Shaping a nanobody against a Sel1 repeat protein

The starting design is a 120-residue nanobody with no reliably predicted resting place on its target, a Sel1 repeat family protein from Jiella (possibly a single domain of it). All structures and binding verdicts here come from computation, not measurement.

Target: MDIQGFLASVENGGAYVEADLLVDLGMRAALGRDGGVDLVSAHMYFNLADRKGAAGAAVYRQDVAQQMTRAEIVQALKAARHWLSLH

Starting nanobody: QVQLQESGGGLVQAGGSLRLSCAASGSNIRDYRMGWYRQAPGKQRELVAHSLTSSIVYYADSVKGRFTISRDNAKNTVYLQMNSLKPEDTAVYYCNAEYAKGPGSGEDYWGQGTQVTVSS

The predicted pose of the binder on its target:
Amino acid sequence: MDIQGFLASVENGGAYVEADLLVDLGMRAALGRDGGVDLVSAHMYFNLADRKGAAGAAVYRQDVAQQMTRAEIVQALKAARHWLSLH
Amino acid sequence: QVQLQESGGGLVQAGGSLRLSCAASGSNIRDYRMGWYRQAPGKQRELVAHSLTSSIVYYADSVKGRFTISRDNAKNTVYLQMNSLKPEDTAVYYCNAEYAKGPGSGEDYWGQGTQVTVSS
């Protein structure tokens, strides 16, 4: 599930999302398993997973950030803040 | 452009081990998602493992716990350590590099492949 699909899921019901699912979504995005490498989505998912207490998620977020432009990081932080504002 | 050369394939008995190497030139592997794929005769090429960083890695279910992908950025080389080999692991193994910076990560580079044959 990409960032648009994740955001649509949040907007349609505010679903509780397991931290482990968020780590898996971040890994799929970072490794391009579902349609090419998407570091913006990966950073957002790892950020949200870290806030939910998933061990290792902060390290994954930092690793992905080293591959991103500043603009991409800002975009990812905005997406994560939007999600958190809905809860 | 990055050029990739695999080595380390061969014939091995079931239960044995091999280590494949993928030496890269022309670009630094740090900027790439590196991967190993394999193709058995008459089958589609399938993903074995990916690595974006030393900690961001993925394995196909069929190889989890037996295979390990790793990087040596100083040698510009990616490895696939293959343990507990089975006859179903018999295939040509290909190294792959996909540029991982910027939109539309898209250009794939492939090695020529190295044959792995696991006898029963």

Residues are numbered sequentially along each chain, not by an antibody scheme. Each step makes replacements in the binder's current lead, the best design so far.

1. What does phenylalanine in place of Ile56 do? This position, in the binder's CDR2 loop, has no dependable contacts yet. Prediction: the variant scores below the start. It also finds no settled pose, so contacts cannot explain why.

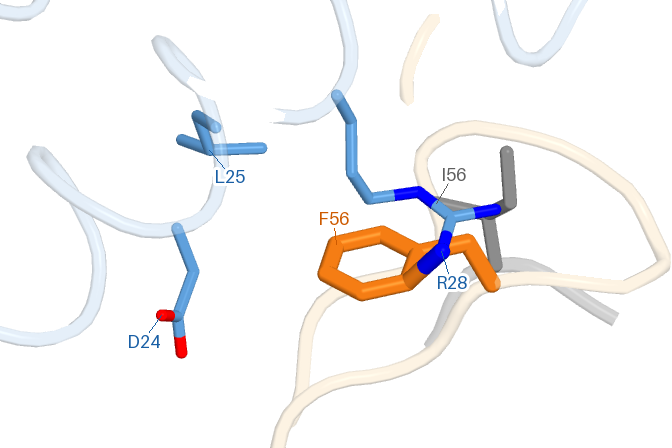
Phenylalanine in place of Ile56 near target Asp24, Leu25 and Arg28, with the old binder overlaid on the new pose, the old side chain gray, the new orange and target residues blue. Only one of the repeated predictions is pictured each time, with dashes for its possible hydrogen bonds; a bond that most other predictions lack is treated as absent in the text.

2. How about lysine in place of Ser51, another CDR2 residue without known partners? Prediction: it comes out behind. The pose stays uncertain, leaving the cause unclear.

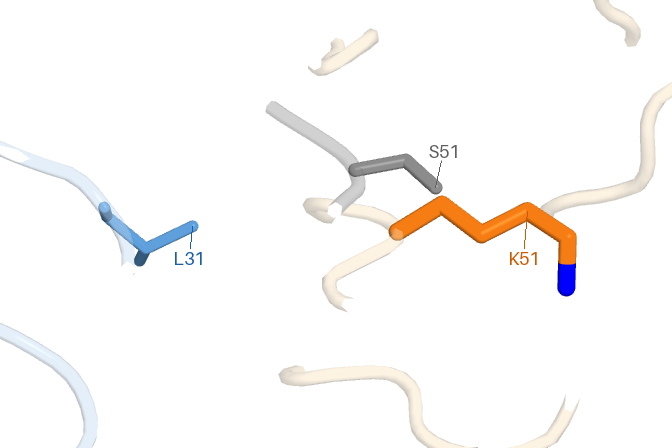
Lysine in place of Ser51, with target Leu31.

3. And methionine in place of His50, also in CDR2 and without established contacts? Prediction: it scores far above the start and becomes the current lead. The binder now settles, with Met50 against target Leu31. A flexible, nonpolar side chain probably suits that leucine better than a polar ring does.

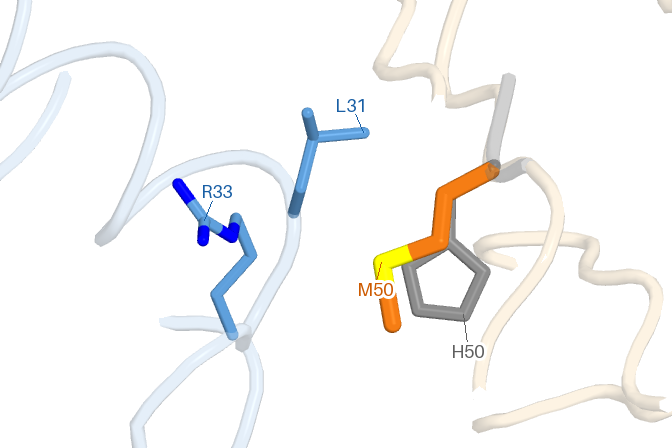
Methionine in place of His50, with target Leu31 and Arg33.

4. What happens with aspartate in place of the binder's Arg33? This CDR1 arginine hydrogen-bonds to the backbone of target Leu31 and lies against Leu31 and Val37. Prediction: binding is expected to be much weaker. The pose becomes unreliable, plausibly because aspartate lacks arginine's reach and hydrogen-bond donors.

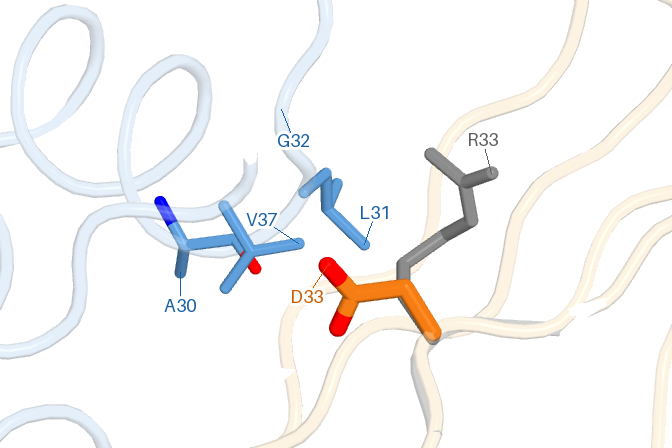
Aspartate in place of binder Arg33, overlaid on the earlier pose beside target Leu31 and Val37.

5. What about alanine in place of Ser105, a CDR3 residue that grazes target Val37? Prediction: the replacement is predicted to impair binding. Alanine grazes the same valine, so the contacts offer no explanation.

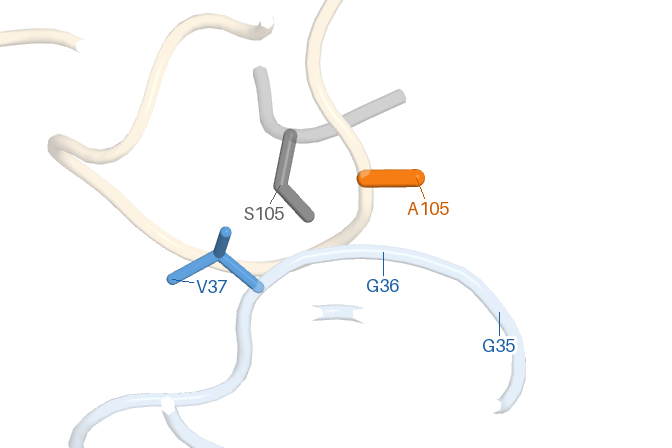
Alanine in place of Ser105, with target Gly35, Gly36 and Val37.

6. How does leucine fare in place of binder Arg33, the partner of target Leu31 and Val37? Prediction: it comes out far behind, with no dependable pose. Nonpolar bulk apparently cannot substitute for the arginine and its hydrogen bond.

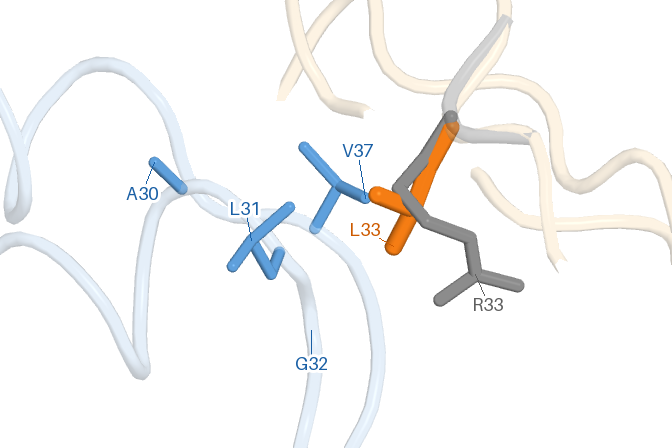
Leucine in place of binder Arg33, overlaid on the earlier pose beside target Leu31 and Val37.

7. What follows from asparagine in place of Asp31, glycine in place of Ser51 and leucine in place of Glu98? Binder Asp31 in CDR1 has no lasting contact, Ser51 brushes target Leu31, and Glu98 in CDR3 rests on target Val37 and hydrogen-bonds to its backbone. Prediction: the trio scores above the current lead and replaces it. Asn31 stays free, Gly51 still brushes the leucine, and Leu98 keeps the packing without the bond, while binder Arg33 stops packing against Val37. Leucine may suit a valine better than a charged group does, but no single replacement can take the credit.

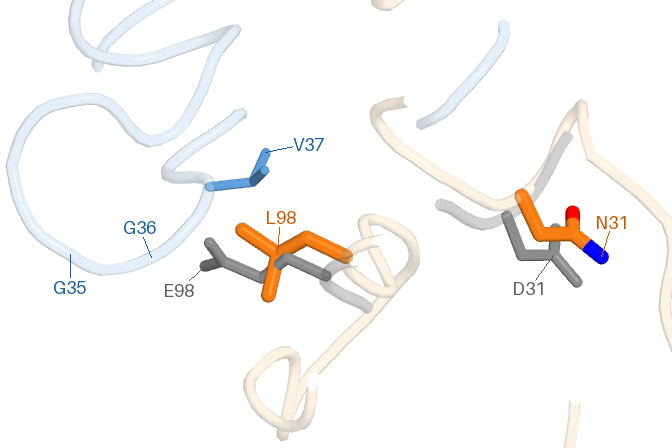
Leucine in place of Glu98 and asparagine in place of Asp31, with target Gly35, Gly36 and Val37.

8. What about glutamine in place of Leu98, asparagine in place of Tyr99 and serine in place of Pro103? In CDR3, Leu98 leans on target Val37, Tyr99 skims it, and Pro103 skims target Glu72. Prediction: the set comes out behind. Ser103 hydrogen-bonds to target Glu72 and the Leu39 backbone, and binder Leu52 and Ile56 gain contacts with target Gln67 and Asp63. However, binder positions 98, 99 and 100 lose Val37, and Leu52 leaves target Ala30. The lost nonpolar packing may outweigh the new bonds.

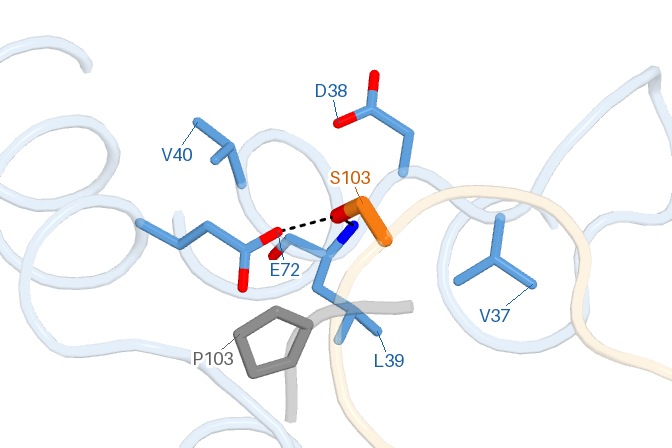
Serine in place of Pro103 near target Leu39 and Glu72, with the old binder overlaid on the new pose.

9. What does arginine do in place of Gly51, which lightly touches target Leu31? Prediction: predicted binding is much weaker. No clear pose remains. Together with the lysine result, this suggests that long, charged side chains fit poorly here.

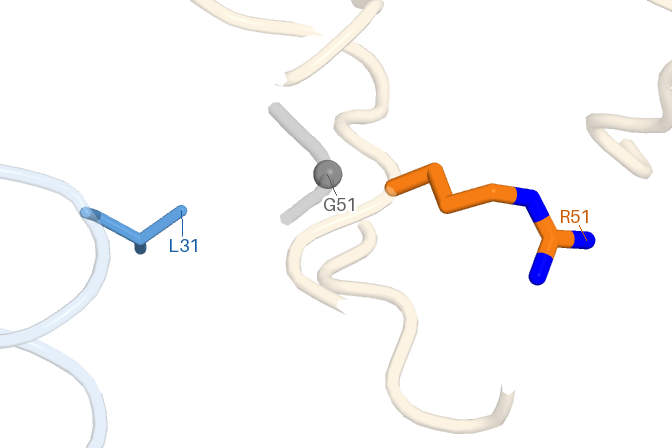
Arginine in place of Gly51, with target Leu31.

10. And tyrosine in place of Val57, a CDR2 residue in glancing contact with target Met27 and Leu31? Prediction: it scores far below the current lead. The binder's placement turns uncertain, perhaps because the ring crowds neighboring residues.

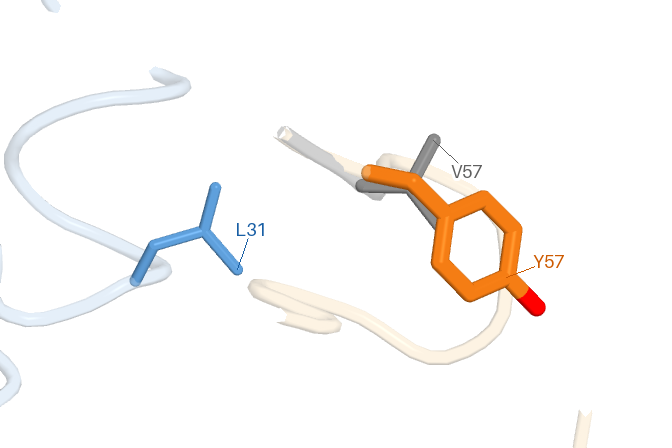
Tyrosine in place of Val57, overlaid on the earlier pose beside target Leu31.

11. What comes of tyrosine in place of Gly51, isoleucine in place of Ala100 and histidine in place of Lys101? Gly51 brushes target Leu31, while in CDR3 Ala100 sits against target Val37 and Lys101 grazes target Gln66 and Gln67. Prediction: the combination is predicted to be very damaging. The pose is lost. Extra bulk at 51 or 100 could be responsible, but the effects cannot be separated.

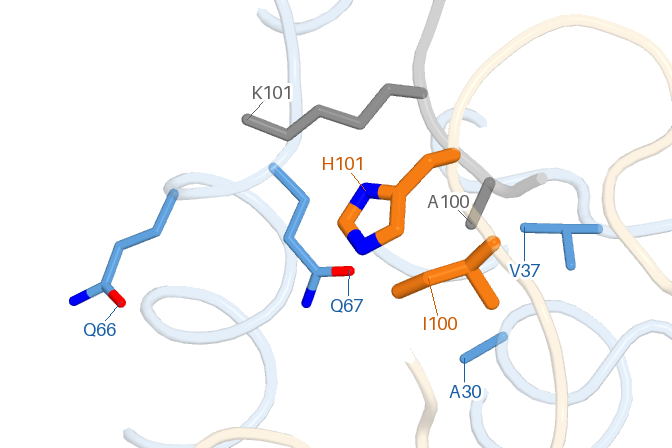
Isoleucine in place of Ala100 and histidine in place of Lys101, with target Ala30, Val37, Gln66 and Gln67.

12. What about phenylalanine in place of Tyr58? This CDR2 tyrosine lies against the target's Arg33 and hydrogen-bonds to it. Prediction: the replacement is predicted to be tolerated, scoring about level, and the current lead stays. Phe58 keeps the packing without the bond, suggesting that the ring matters more than the hydroxyl.

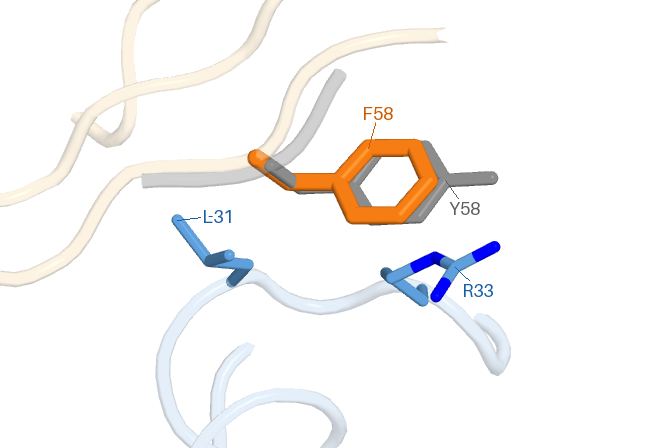
Phenylalanine in place of Tyr58, with target Leu31 and Arg33.

13. How do tryptophan in place of Arg30, isoleucine in place of Leu52 and histidine in place of Gly102 fare together? Arg30 in CDR1 skims target Gln67, Leu52 in CDR2 rests on target Ala30, and Gly102 in CDR3 skims target Glu72. Prediction: they come out far behind. With no trustworthy pose left, contacts cannot identify a culprit.

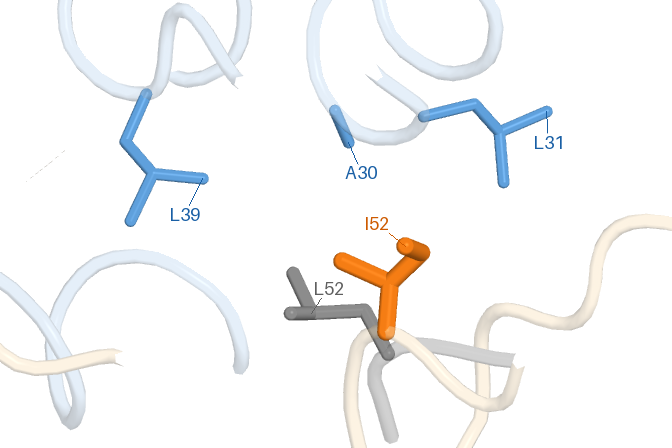
Isoleucine in place of Leu52, with target Ala30, Leu31 and Leu39.

14. What does phenylalanine do in place of binder Arg33, which presses against target Leu31 and bonds to its backbone? Prediction: it is predicted to impair binding severely. The pose again becomes unreliable. Like aspartate and leucine, phenylalanine has no side-chain donor for that bond, a likely common cause.

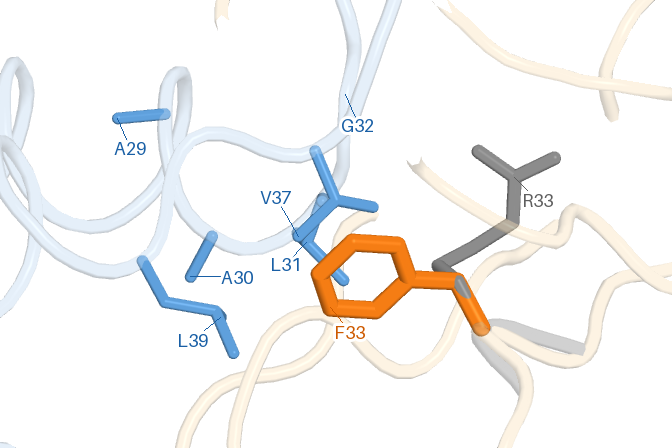
Phenylalanine in place of binder Arg33, overlaid on the earlier pose beside target Ala30, Leu31 and Val37.

15. And threonine in place of Ser105, which now hydrogen-bonds to the backbone of target Val37? Prediction: predicted binding is essentially unchanged, and serine stays. Thr105 has no persistent contact, while binder Ile56 picks up target Val64. The serine's bond may be dispensable, or the new packing may offset its loss.

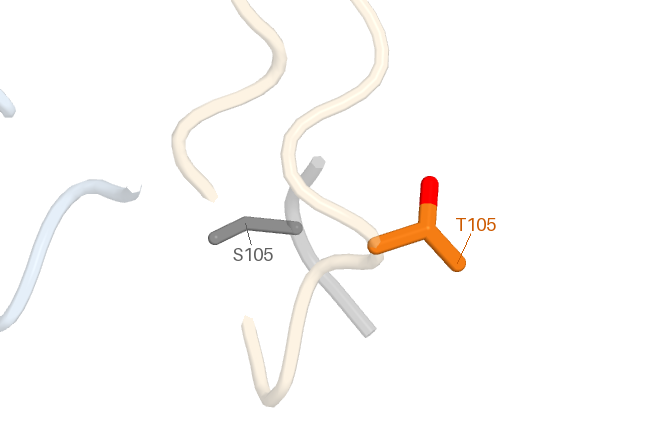
Threonine in place of Ser105, with the old binder overlaid on the new pose.

16. What happens with asparagine in place of Ser55? This CDR2 serine touches target Tyr60 and hydrogen-bonds to target Asp63. Prediction: the replacement is predicted to improve binding and is carried forward. Asn55 keeps the bond and nestles against Val59, Tyr60 and Asp63, and binder Ile56 also reaches Asp63. The larger amide probably covers more of this helix while still satisfying the aspartate.

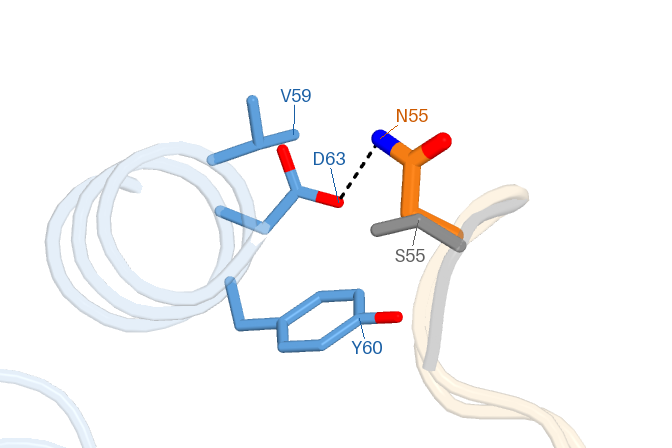
Asparagine in place of Ser55, with target Val59, Tyr60 and Asp63.

17. What about tryptophan in place of Ile56, which sits among target Met27, Ala30, Leu31, Tyr60 and Asp63? Prediction: it scores far below the current lead, with no settled pose. This snug site probably cannot take a large ring. Phenylalanine also fell behind here, though before any pose was established.

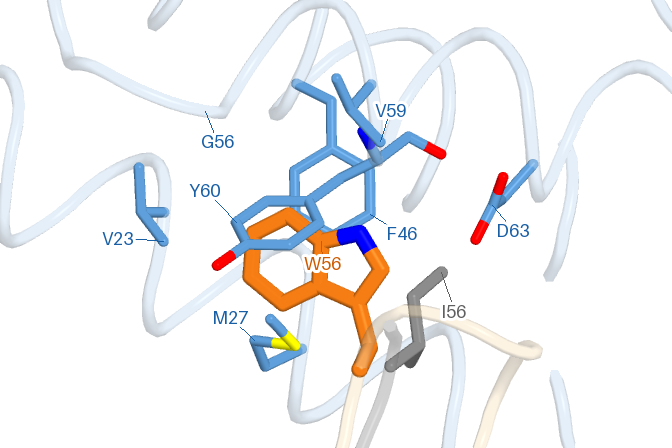
Tryptophan in place of Ile56, overlaid on the earlier pose among target Met27, Phe46, Tyr60 and Asp63.

The best design comes from step 16 and carries Asn31, Met50, Gly51, Asn55 and Leu98. It comes out far ahead of the start in the prediction, with a confidently modelled interface.

Final nanobody: QVQLQESGGGLVQAGGSLRLSCAASGSNIRNYRMGWYRQAPGKQRELVAMGLTSNIVYYADSVKGRFTISRDNAKNTVYLQMNSLKPEDTAVYYCNALYAKGPGSGEDYWGQGTQVTVSS

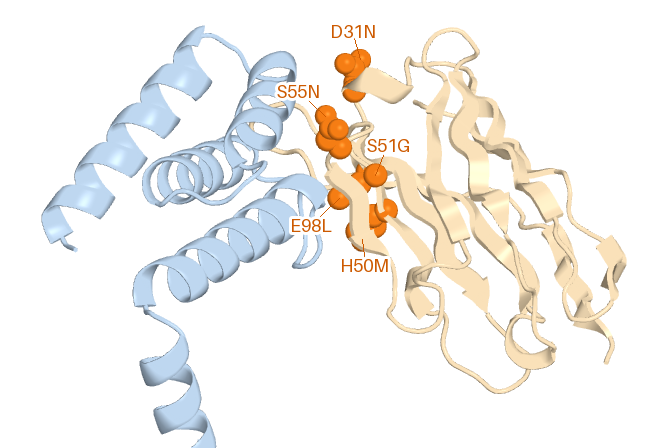
The final complex, with the target pale blue, the binder pale orange and side chains that differ from the start as orange spheres.

The predictions favor a binder that surrounds target Leu31, with methionine at 50, isoleucine at 56 and arginine at 33 to bond to the target backbone. Binder Leu52 covers target Ala30, and an aromatic ring at 58 meets target Arg33. Target Asp63 takes hydrogen bonds from the compact polar side chains of binder Thr53 and Asn55. In CDR3, nonpolar Leu98 and Ala100 cover target Val37, and Lys101 bonds to the backbone of target Gln67, although these positions were only changed in groups.

The predictions argue against replacing binder Arg33, putting large side chains at 51 or aromatic rings at 56 or 57, using alanine at 105, and trading the packing around target Val37 for polar contacts.